# A nanobody against the chaperone modulator CbpM

The surface of CbpM covered by this nanobody combined short helices with an adjoining loop, and mixed hydrophobic side chains with threonines and exposed glutamates. The target came from Gammaproteobacteria. All structures and binding effects described here were computed, not measured.

Target sequence: MANPNLEQLSGLLLDHAQTLSLAELCRCCAIPAEQVLIMVEQGIIEPQETRITTSRWVFASPQILRLKAAMRLQHDLGINIAGAALALDLLDEVKQLRQQLKAYQRRLDTIEAHE

Starting nanobody: QVQLQESGGGLVQAGGSLRLSCAASGRIVSFYVMGWYRQAPGKERELVATILIMGLAFYADSVRGRFTIARDNAKNTVYLQMNSLNPEDTAVYYCNAEGESGNAAGLEDYWGQGTQVTVSS

Predicted structure:
């Protein structure tokens, strides 16, 4: 079930530089700052710039969507943050492999058309 | 009341090494972020390195490869190993820690008093 604040912020991200601060993420996702920092440490999300105080960290739209996916995985599957990180990495790899397979299929179709 | 105490600063020749330590005292909270900042005379304070609670570290470009940040969570202590020092590293180095907050917006922010590092040619 989507958090209404997450949906509202997703709809509003188009103009506001497509980023949320750490504090904005905590408010919109009802999540403590500690969990956002753990998600950064687990590689689920990354801020745009890490060489500044964490209170000034900002997260772009793809990272925000990834945070939402991690929260859904934890809630719906009852897995911990490390499990959600692994699942997201595997899903990314599956998507990438499917894209590569599609590209190979187009090349094969081209070769067959010339024969 | 949390106090951060830096140690290990001083005078060193170019090419030398120093190791800074920063230990928390007083009421101890979990520090999710610890780090080092520096400020040279006439310059803005800049981030040198940060380290998160499980050990993921970030470095300023000017110190990458020369400095190493580490933490000991049992002692609530952060270290900065500074190798291959040059005069441009001369600055006051400040310890920073960010701990658990009573609000959902962020972490409490703690600073040390600073320790002078001077690198002579």
């Amino acid at each position: 079930m989507a958090n209404p604040n997450l949906e509202q912020l997703s709809g509003l991200l188009l103009d506001h530089a497509q980023t949320l601060s750490l504090a904005e993420l905590c408010r919109c996702c009802a999540i403590p700052a500690e969990q956002v920092l753990i998600m950064v440490e687990q590689g689920i999300i990354e801020p745009q710039e890490t060489r500044i105080t964490t209170s000034r960290w900002v997260f772009a739209s793809p990272q925000i969507l990834r945070l939402k996916a991690a929260m859904r995985l934890q809630h719906d599957l009852g897995i911990n943050i490390a499990g959600a990180a692994l699942a997201l990495d595997l899903l990314d790899e599956v998507k990438q492999l499917r894209q590569q397979l599609k590209a190979y299929q187009r090349r094969l179709d081209t070769i067959e058309a010339h024969e | 009341q949390v106090q951060l105490q830096e140690s290990g600063g001083g005078l060193v020749q170019a090419g030398g090494s120093l190791r800074l330590s920063c230990a928390a005292s007083g009421r101890i909270v979990s520090f999710y972020v610890m780090g080092w900042y520096r400020q040279a005379p006439g310059k803005e304070r800049e981030l040198v390195a940060t380290i998160l609670i499980m050990g993921l570290a970030f470095y300023a470009d000017s110190v990458r490869g020369r400095f190493t940040i580490a933490r000991d969570n049992a002692k609530n202590t952060v270290y900065l190993q500074m190798n291959s020092l040059n005069p441009e590293d001369t600055a006051v180095y400040y310890c920073n820690a960010e701990g658990e907050s009573g609000n959902a917006a962020g972490l409490e922010d703690y600073w040390g008093q600073g320790t002078q590092v001077t690198v002579s040619s």

Residues are numbered sequentially along each chain, not by an antibody scheme. Each trial made substitutions in the nanobody and was compared with the working design, the best one up to that point.

## The helical face around target Leu37

Trial 1 changed tyrosine 32 to leucine in CDR1, and predicted affinity increased. Tyrosine had packed against target Glu34, whereas leucine also reached Ala33 and Leu37, suggesting that a compact aliphatic group suited this helix better. Binder Glu100 gained contacts with target Pro32 and Ala33, although binder Glu98 lost a hydrogen bond. The variant became the working design.

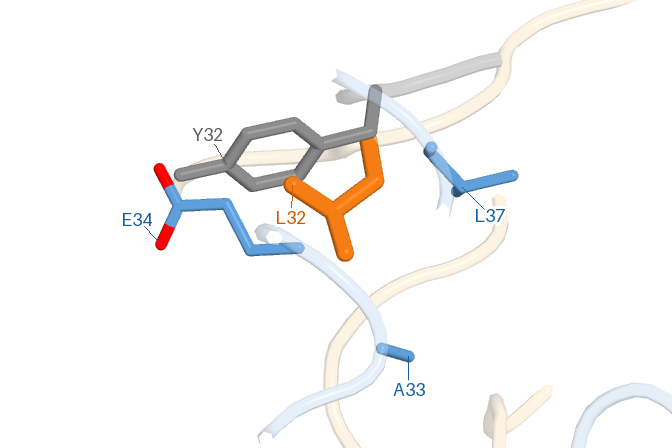
Tyrosine 32 to leucine beside target Ala33, Glu34 and Leu37, with the old side chain gray, the new one orange and target residues blue. Dashes in these pictures mark polar contacts in a single prediction; the text follows the consensus of the predictions, so the two can differ.

Trial 2 combined leucine 52 to arginine and phenylalanine 58 to serine in CDR2 with glutamate 100 to leucine in CDR3. In silico, affinity fell sharply, and the set was rejected. The original residues had touched target Glu41, Thr50 and Trp57, and hydrogen-bonded to the backbone of Ala33 and Glu34. The variant could not be placed reliably, so its contacts were unknown.

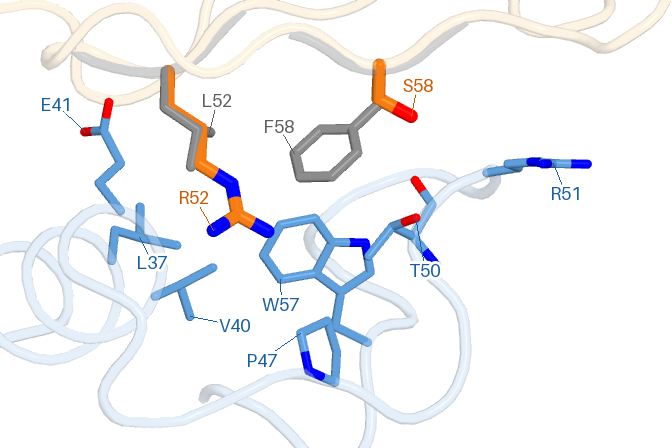
Leucine 52 to arginine and phenylalanine 58 to serine, overlaid on the earlier pose near target Glu41 and Trp57.

Trial 3 changed alanine 105 to methionine and leucine 107 to tryptophan in CDR3. According to the structural model, binding decreased, and neither was kept. Methionine lost alanine's contact with target Ala23. Tryptophan retained target Ala33 and Leu37 but lost Leu22 and Thr54, perhaps because its broad ring fitted poorly among them.

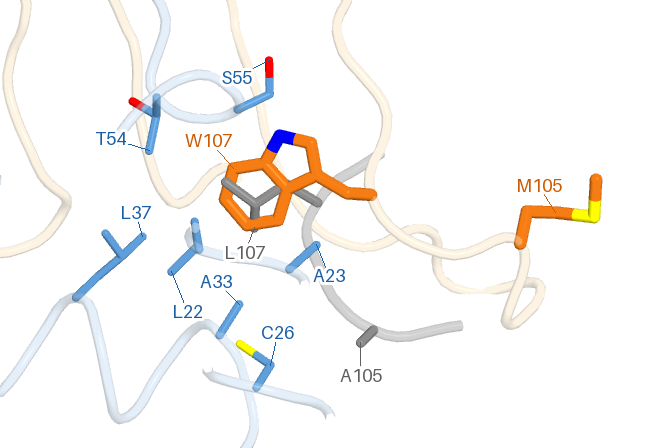
Alanine 105 to methionine and leucine 107 to tryptophan near target Leu22, Ala23 and Leu37.

## The patch around target Glu41, Thr54 and Trp57

Trial 4 changed leucine 56 to methionine and phenylalanine 58 to histidine in CDR2, and glycine 106 to proline in CDR3. The variant was predicted to bind worse and was discarded. Methionine held target Glu41 but lost Val40. Histidine only grazed target Thr50 and Arg51, where phenylalanine had packed against Thr50 and Trp57, while proline, like glycine, made little contact. Reduced hydrophobic packing was a plausible cause.

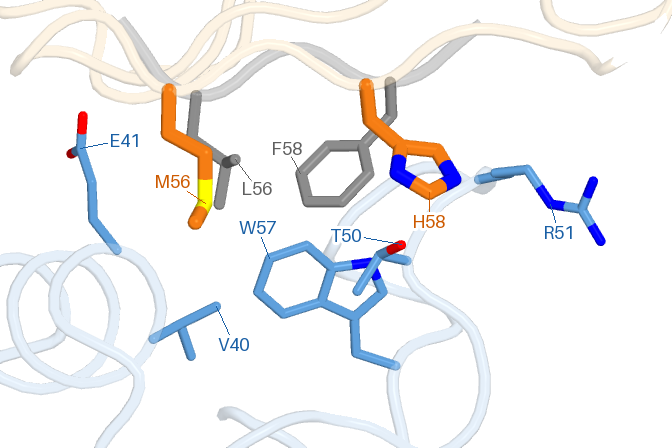
Leucine 56 to methionine and phenylalanine 58 to histidine near target Val40, Thr50 and Trp57.

Trial 5 changed valine 33 to isoleucine in CDR1. Predicted affinity dropped steeply, and valine stayed. Valine had rested against target Thr54, but one extra carbon left the complex without a dependable orientation. Because the substitution was made alone, it suggested that this position had little spare room.

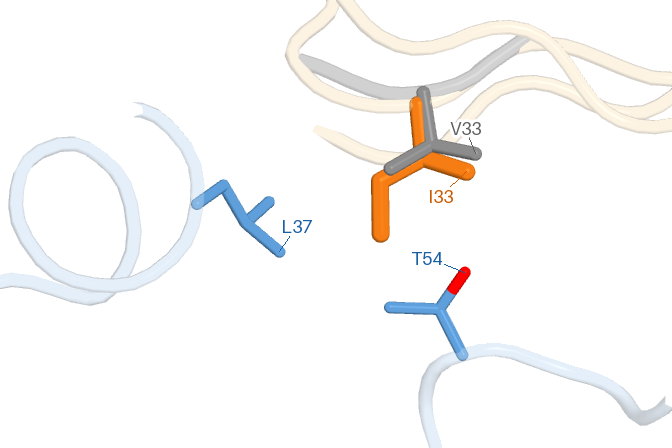
Valine 33 to isoleucine, overlaid on the earlier pose beside target Leu37 and Thr54.

Trial 6 paired leucine 52 to alanine with tyrosine 59 to phenylalanine in CDR2. In silico, the pair greatly lowered affinity and was dropped. Leucine had packed against target Glu41, while tyrosine merely brushed Arg51. Shortening the leucine seemed the likelier cause, though no trustworthy complex emerged to support that reading.

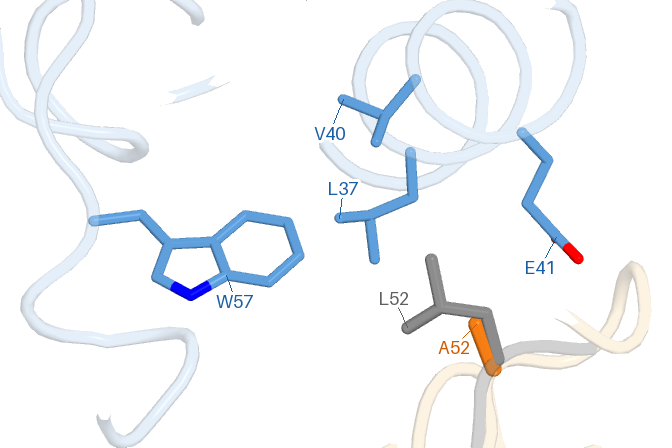
Leucine 52 to alanine, overlaid on the earlier pose near target Val40, Glu41 and Trp57.

Trial 7 combined valine 33 to isoleucine with phenylalanine 58 to tryptophan. Modelled binding decreased greatly, and both were rejected. It was unclear whether the contacts with target Thr54, Thr50 and Trp57 survived, since the binder's position was uncertain. Isoleucine alone had already done comparable damage, so little could be learned about tryptophan.

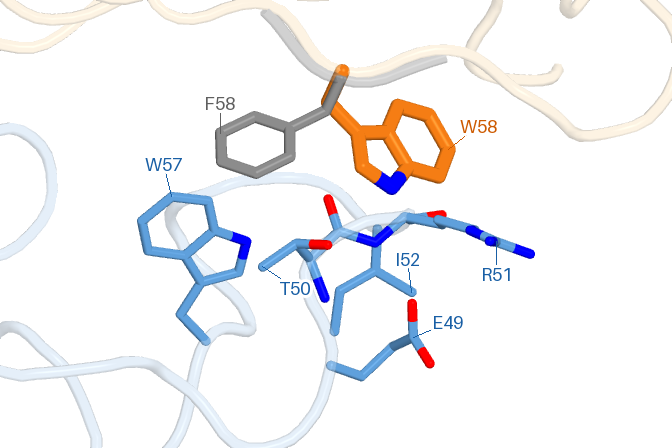
Phenylalanine 58 to tryptophan, overlaid on the earlier pose near target Thr50 and Trp57.

Trial 8 changed leucine 52 to phenylalanine and leucine 107 to valine. According to the prediction, the variant bound far worse, so both leucines remained. The first had packed against target Glu41, the second against Leu22, Ala33, Leu37 and Thr54. No convincing arrangement was found even though both replacements were hydrophobic, suggesting that shape mattered at one or both sites.

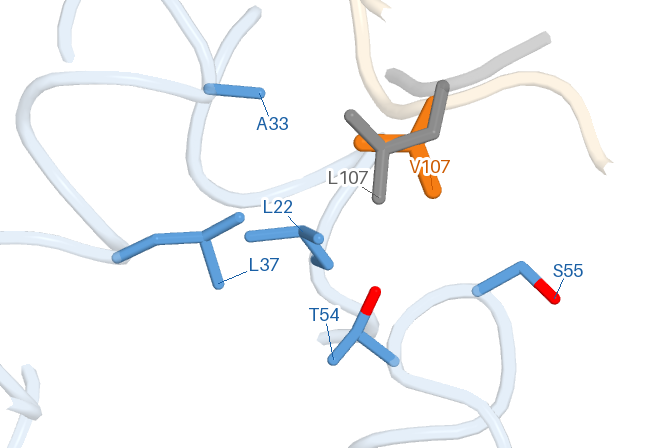
Leucine 107 to valine among target Leu22, Ala33, Leu37 and Thr54.

Trial 9 changed leucine 52 to asparagine, methionine 54 to arginine and leucine 56 to lysine. Predicted affinity was much lower, and the set was discarded. All three CDR2 residues had packed against target Glu41, the latter two also bonding to it through their backbones. The binding geometry became uncertain, so adding positive charge near a glutamate was evidently not sufficient.

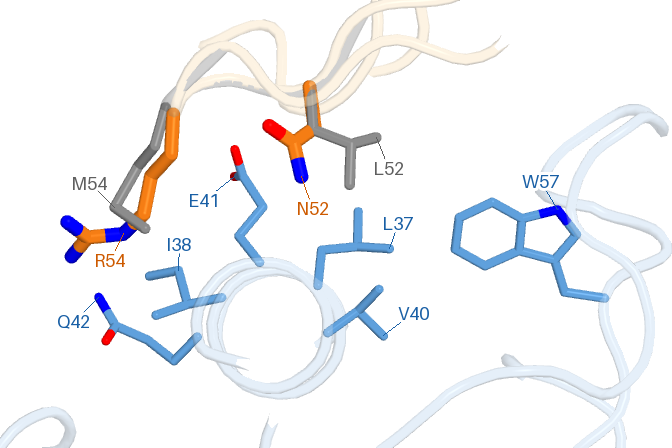
Leucine 52 to asparagine and methionine 54 to arginine, overlaid on the earlier pose around target Glu41.

Trial 10 changed valine 33 to glutamine, phenylalanine 58 to glutamine and leucine 107 to phenylalanine. In silico, affinity fell sharply, and none was retained. The original side chains had packed against target Thr54, Trp57 and Leu37, among others. With three packing sites altered and no reliable complex, the loss could not be assigned to any one.

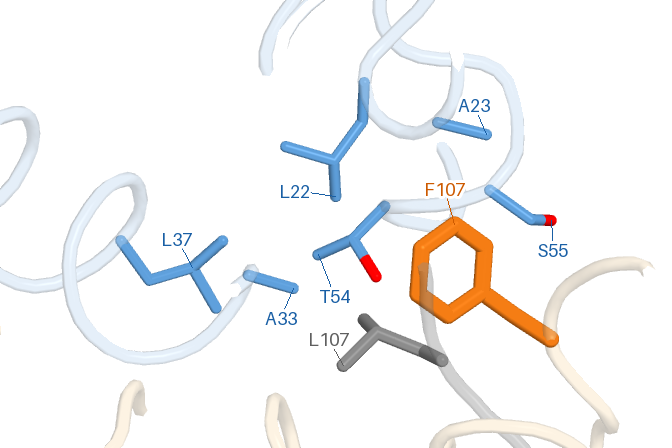
Leucine 107 to phenylalanine near target Leu22, Leu37 and Thr54.

## The CDR3 flank and the acidic rim

Trial 11 changed valine 33 to alanine and alanine 105 to tyrosine. According to the structural model, binding increased, and both entered the working design. Alanine 33 kept the contact with target Thr54, consistent with a cramped site. Position 105, previously against target Ala23, now spread a ring across Cys26, Arg27, Ala30, Ile31 and Pro32. Binder Glu98 gained a hydrogen bond to the target Thr54 backbone, while binder Asp61 lost its salt bridge with target Arg51. Either substitution, or both, could have supplied the gain.

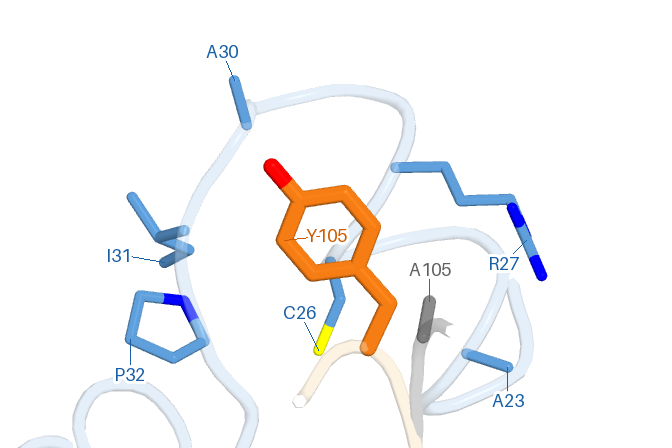
Alanine 105 to tyrosine against target Cys26, Arg27, Ile31 and Pro32.

Trial 12 changed glutamate 98 to tyrosine and glutamate 100 to phenylalanine. The variant was predicted to bind far worse, and the glutamates stayed. Tyrosine packed against target Leu22, Thr54 and Ser55 but lost the hydrogen bonds to the latter two. Phenylalanine made no lasting contact, giving up a bond to the target Glu34 backbone. Those polar bonds apparently outweighed any relief of repulsion between binder Glu100 and target Glu34.

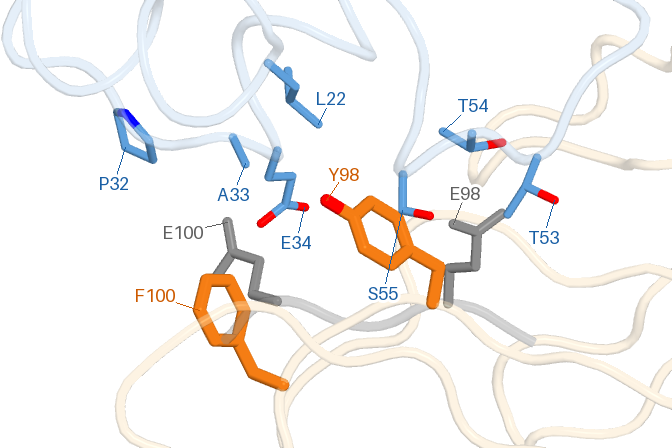
Glutamate 98 to tyrosine and glutamate 100 to phenylalanine near target Glu34, Thr54 and Ser55.

Trial 13 changed serine 30 to lysine in CDR1 and leucine 56 to arginine in CDR2. Predicted affinity increased, and the pair was carried forward. Serine had made no persistent contact, whereas lysine formed a salt bridge with target Glu34. Arginine preserved leucine's interactions with target Glu41, hydrogen-bonded to the Val40 backbone and formed a salt bridge with Glu46. Both long, basic side chains thus reached acidic partners, although their contributions were not separated.

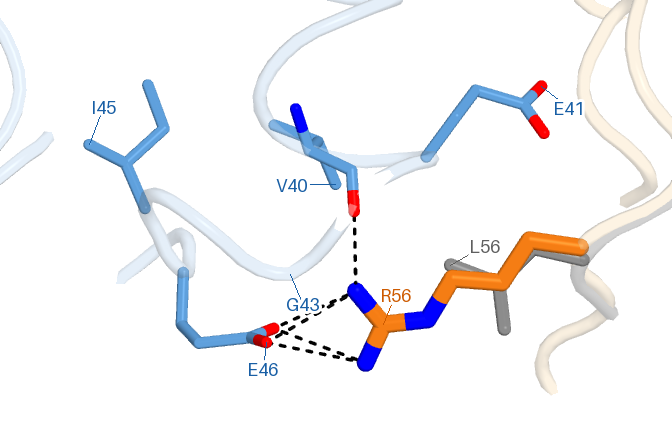
Leucine 56 to arginine near target Val40, Glu41 and Glu46.

Trial 14 changed leucine 52 to lysine and leucine 107 to valine. In silico, affinity was greatly reduced, and both were rejected. Leucine 52 had by now packed against target Val40, Glu41 and Trp57, a largely nonpolar setting likely to disfavor a charge. However, the variant could not be positioned with confidence, and valine 107 might also have contributed.

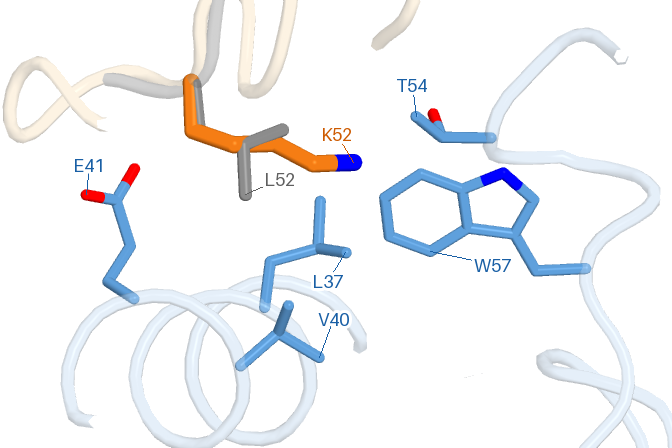
Leucine 52 to lysine, overlaid on the earlier pose among target Val40, Glu41 and Trp57.

Trial 15 changed phenylalanine 58 to tyrosine and glutamate 98 to aspartate. Modelled binding decreased, and neither was adopted. Tyrosine still packed against target Thr50 and Trp57. The shorter aspartate kept most hydrogen bonds but lost one to the target Ser55 side chain, along with packing against Thr53 and Thr54. Reduced reach was therefore the more likely explanation.

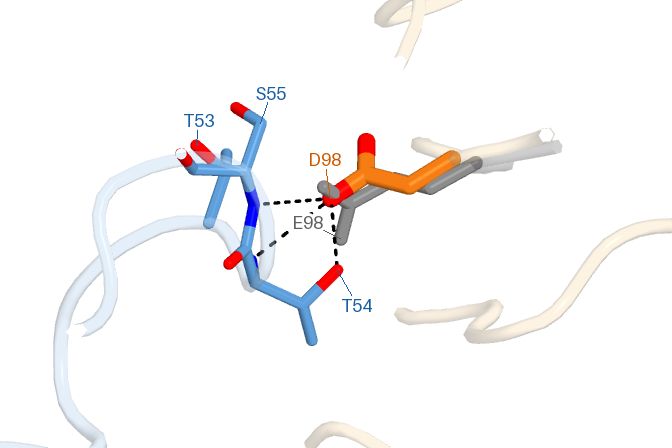
Glutamate 98 to aspartate beside target Thr53, Thr54 and Ser55.

## The CDR2 and CDR3 loop tips

Trial 16 changed isoleucine 53 to tyrosine in CDR2, and glycine 99 to glutamine and glycine 102 to proline in CDR3. According to the prediction, the variant bound better, and it became the working design. Position 53 kept its backbone bond to target Glu41, and the other two remained without steady contacts. Binder Lys30 and Glu100 gained interactions with target Glu34 and Ala33, respectively. The substituted residues' own contacts did not explain the gain, though replacing glycines may have stiffened CDR3.

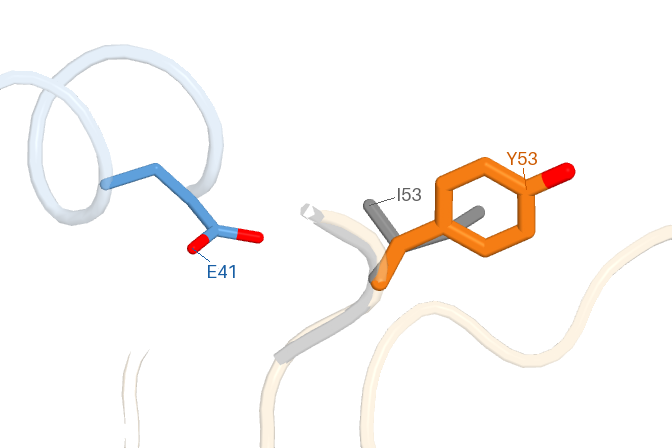
Isoleucine 53 to tyrosine beside target Glu41.

Trial 17 changed methionine 54 to glycine in CDR2 and serine 101 to alanine in CDR3. Predicted affinity roughly matched that of the working design, which was retained. Glycine lost methionine's packing against target Glu41 but kept the backbone hydrogen bond, suggesting that the main chain mattered more here. Position 101 made no regular contact in either form.

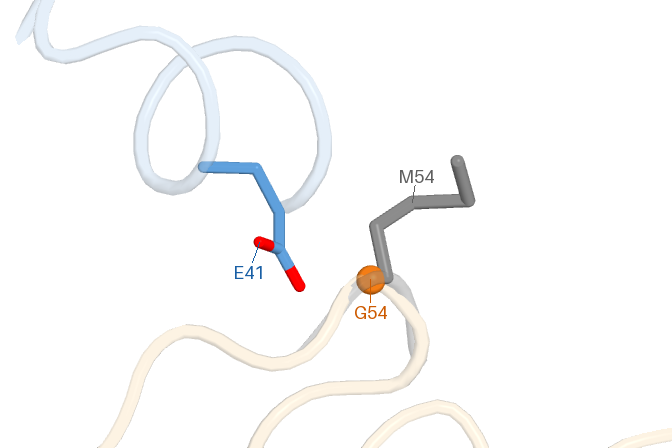
Methionine 54 to glycine beside target Glu41.

Trial 18 changed tyrosine 105 to phenylalanine. In silico, affinity was essentially unaltered, and tyrosine stayed. Both rings packed against target Ala23, Cys26 and Arg27, so the hydroxyl appeared dispensable.

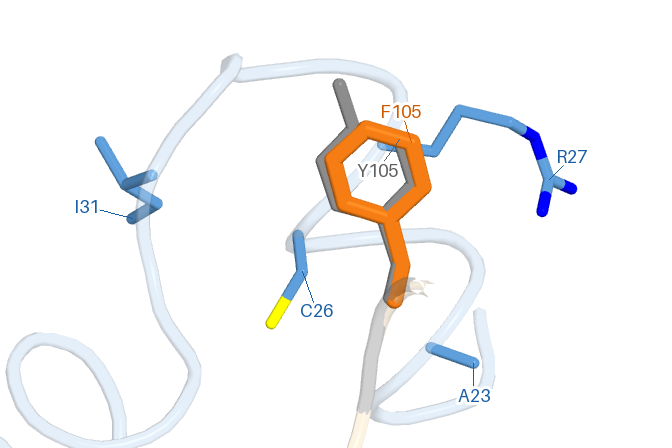
Tyrosine 105 to phenylalanine against target Ala23, Cys26 and Arg27.

## What CbpM wants from a binder

The best design, from trial 16, carried the substitutions of trials 1, 11, 13 and 16. It was predicted to bind far better than the starting nanobody, with a confidently modelled interface.

Final nanobody: QVQLQESGGGLVQAGGSLRLSCAASGRIVKFLAMGWYRQAPGKERELVATILYMGRAFYADSVRGRFTIARDNAKNTVYLQMNSLNPEDTAVYYCNAEQESPNAYGLEDYWGQGTQVTVSS

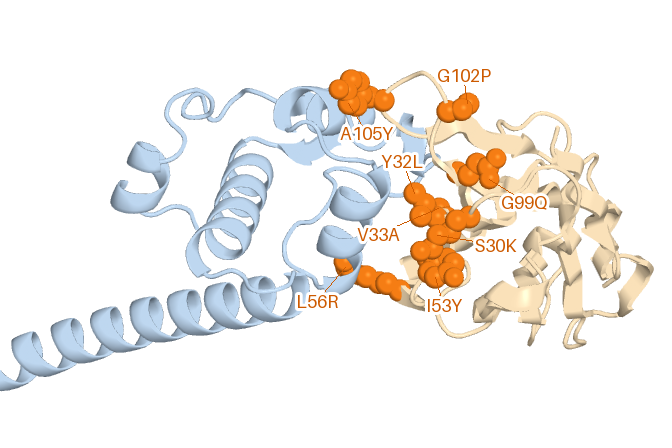
The final complex, with the target pale blue, the binder pale orange and side chains that differ from the start as orange spheres.

The predictions favored hydrophobic packing from binder Leu32 against target Ala33, Glu34 and Leu37, from Leu52 and Phe58 around target Trp57, and from Leu107 between target Leu22 and Thr54. They also favored a small residue at binder position 33 and an aromatic ring at 105. Among polar contacts, they favored CDR2 backbone bonds to target Glu41, glutamates at binder positions 98 and 100 as hydrogen-bond acceptors, and binder Lys30 and Arg56 paired with target Glu34 and Glu46.

The predictions disfavored enlarging binder position 33, shortening Glu98, or exchanging the two CDR3 glutamates for rings. Every variant that replaced binder Leu52, Phe58 or Leu107 also fared worse, although each carried other substitutions, so the case for preserving them remained an inference.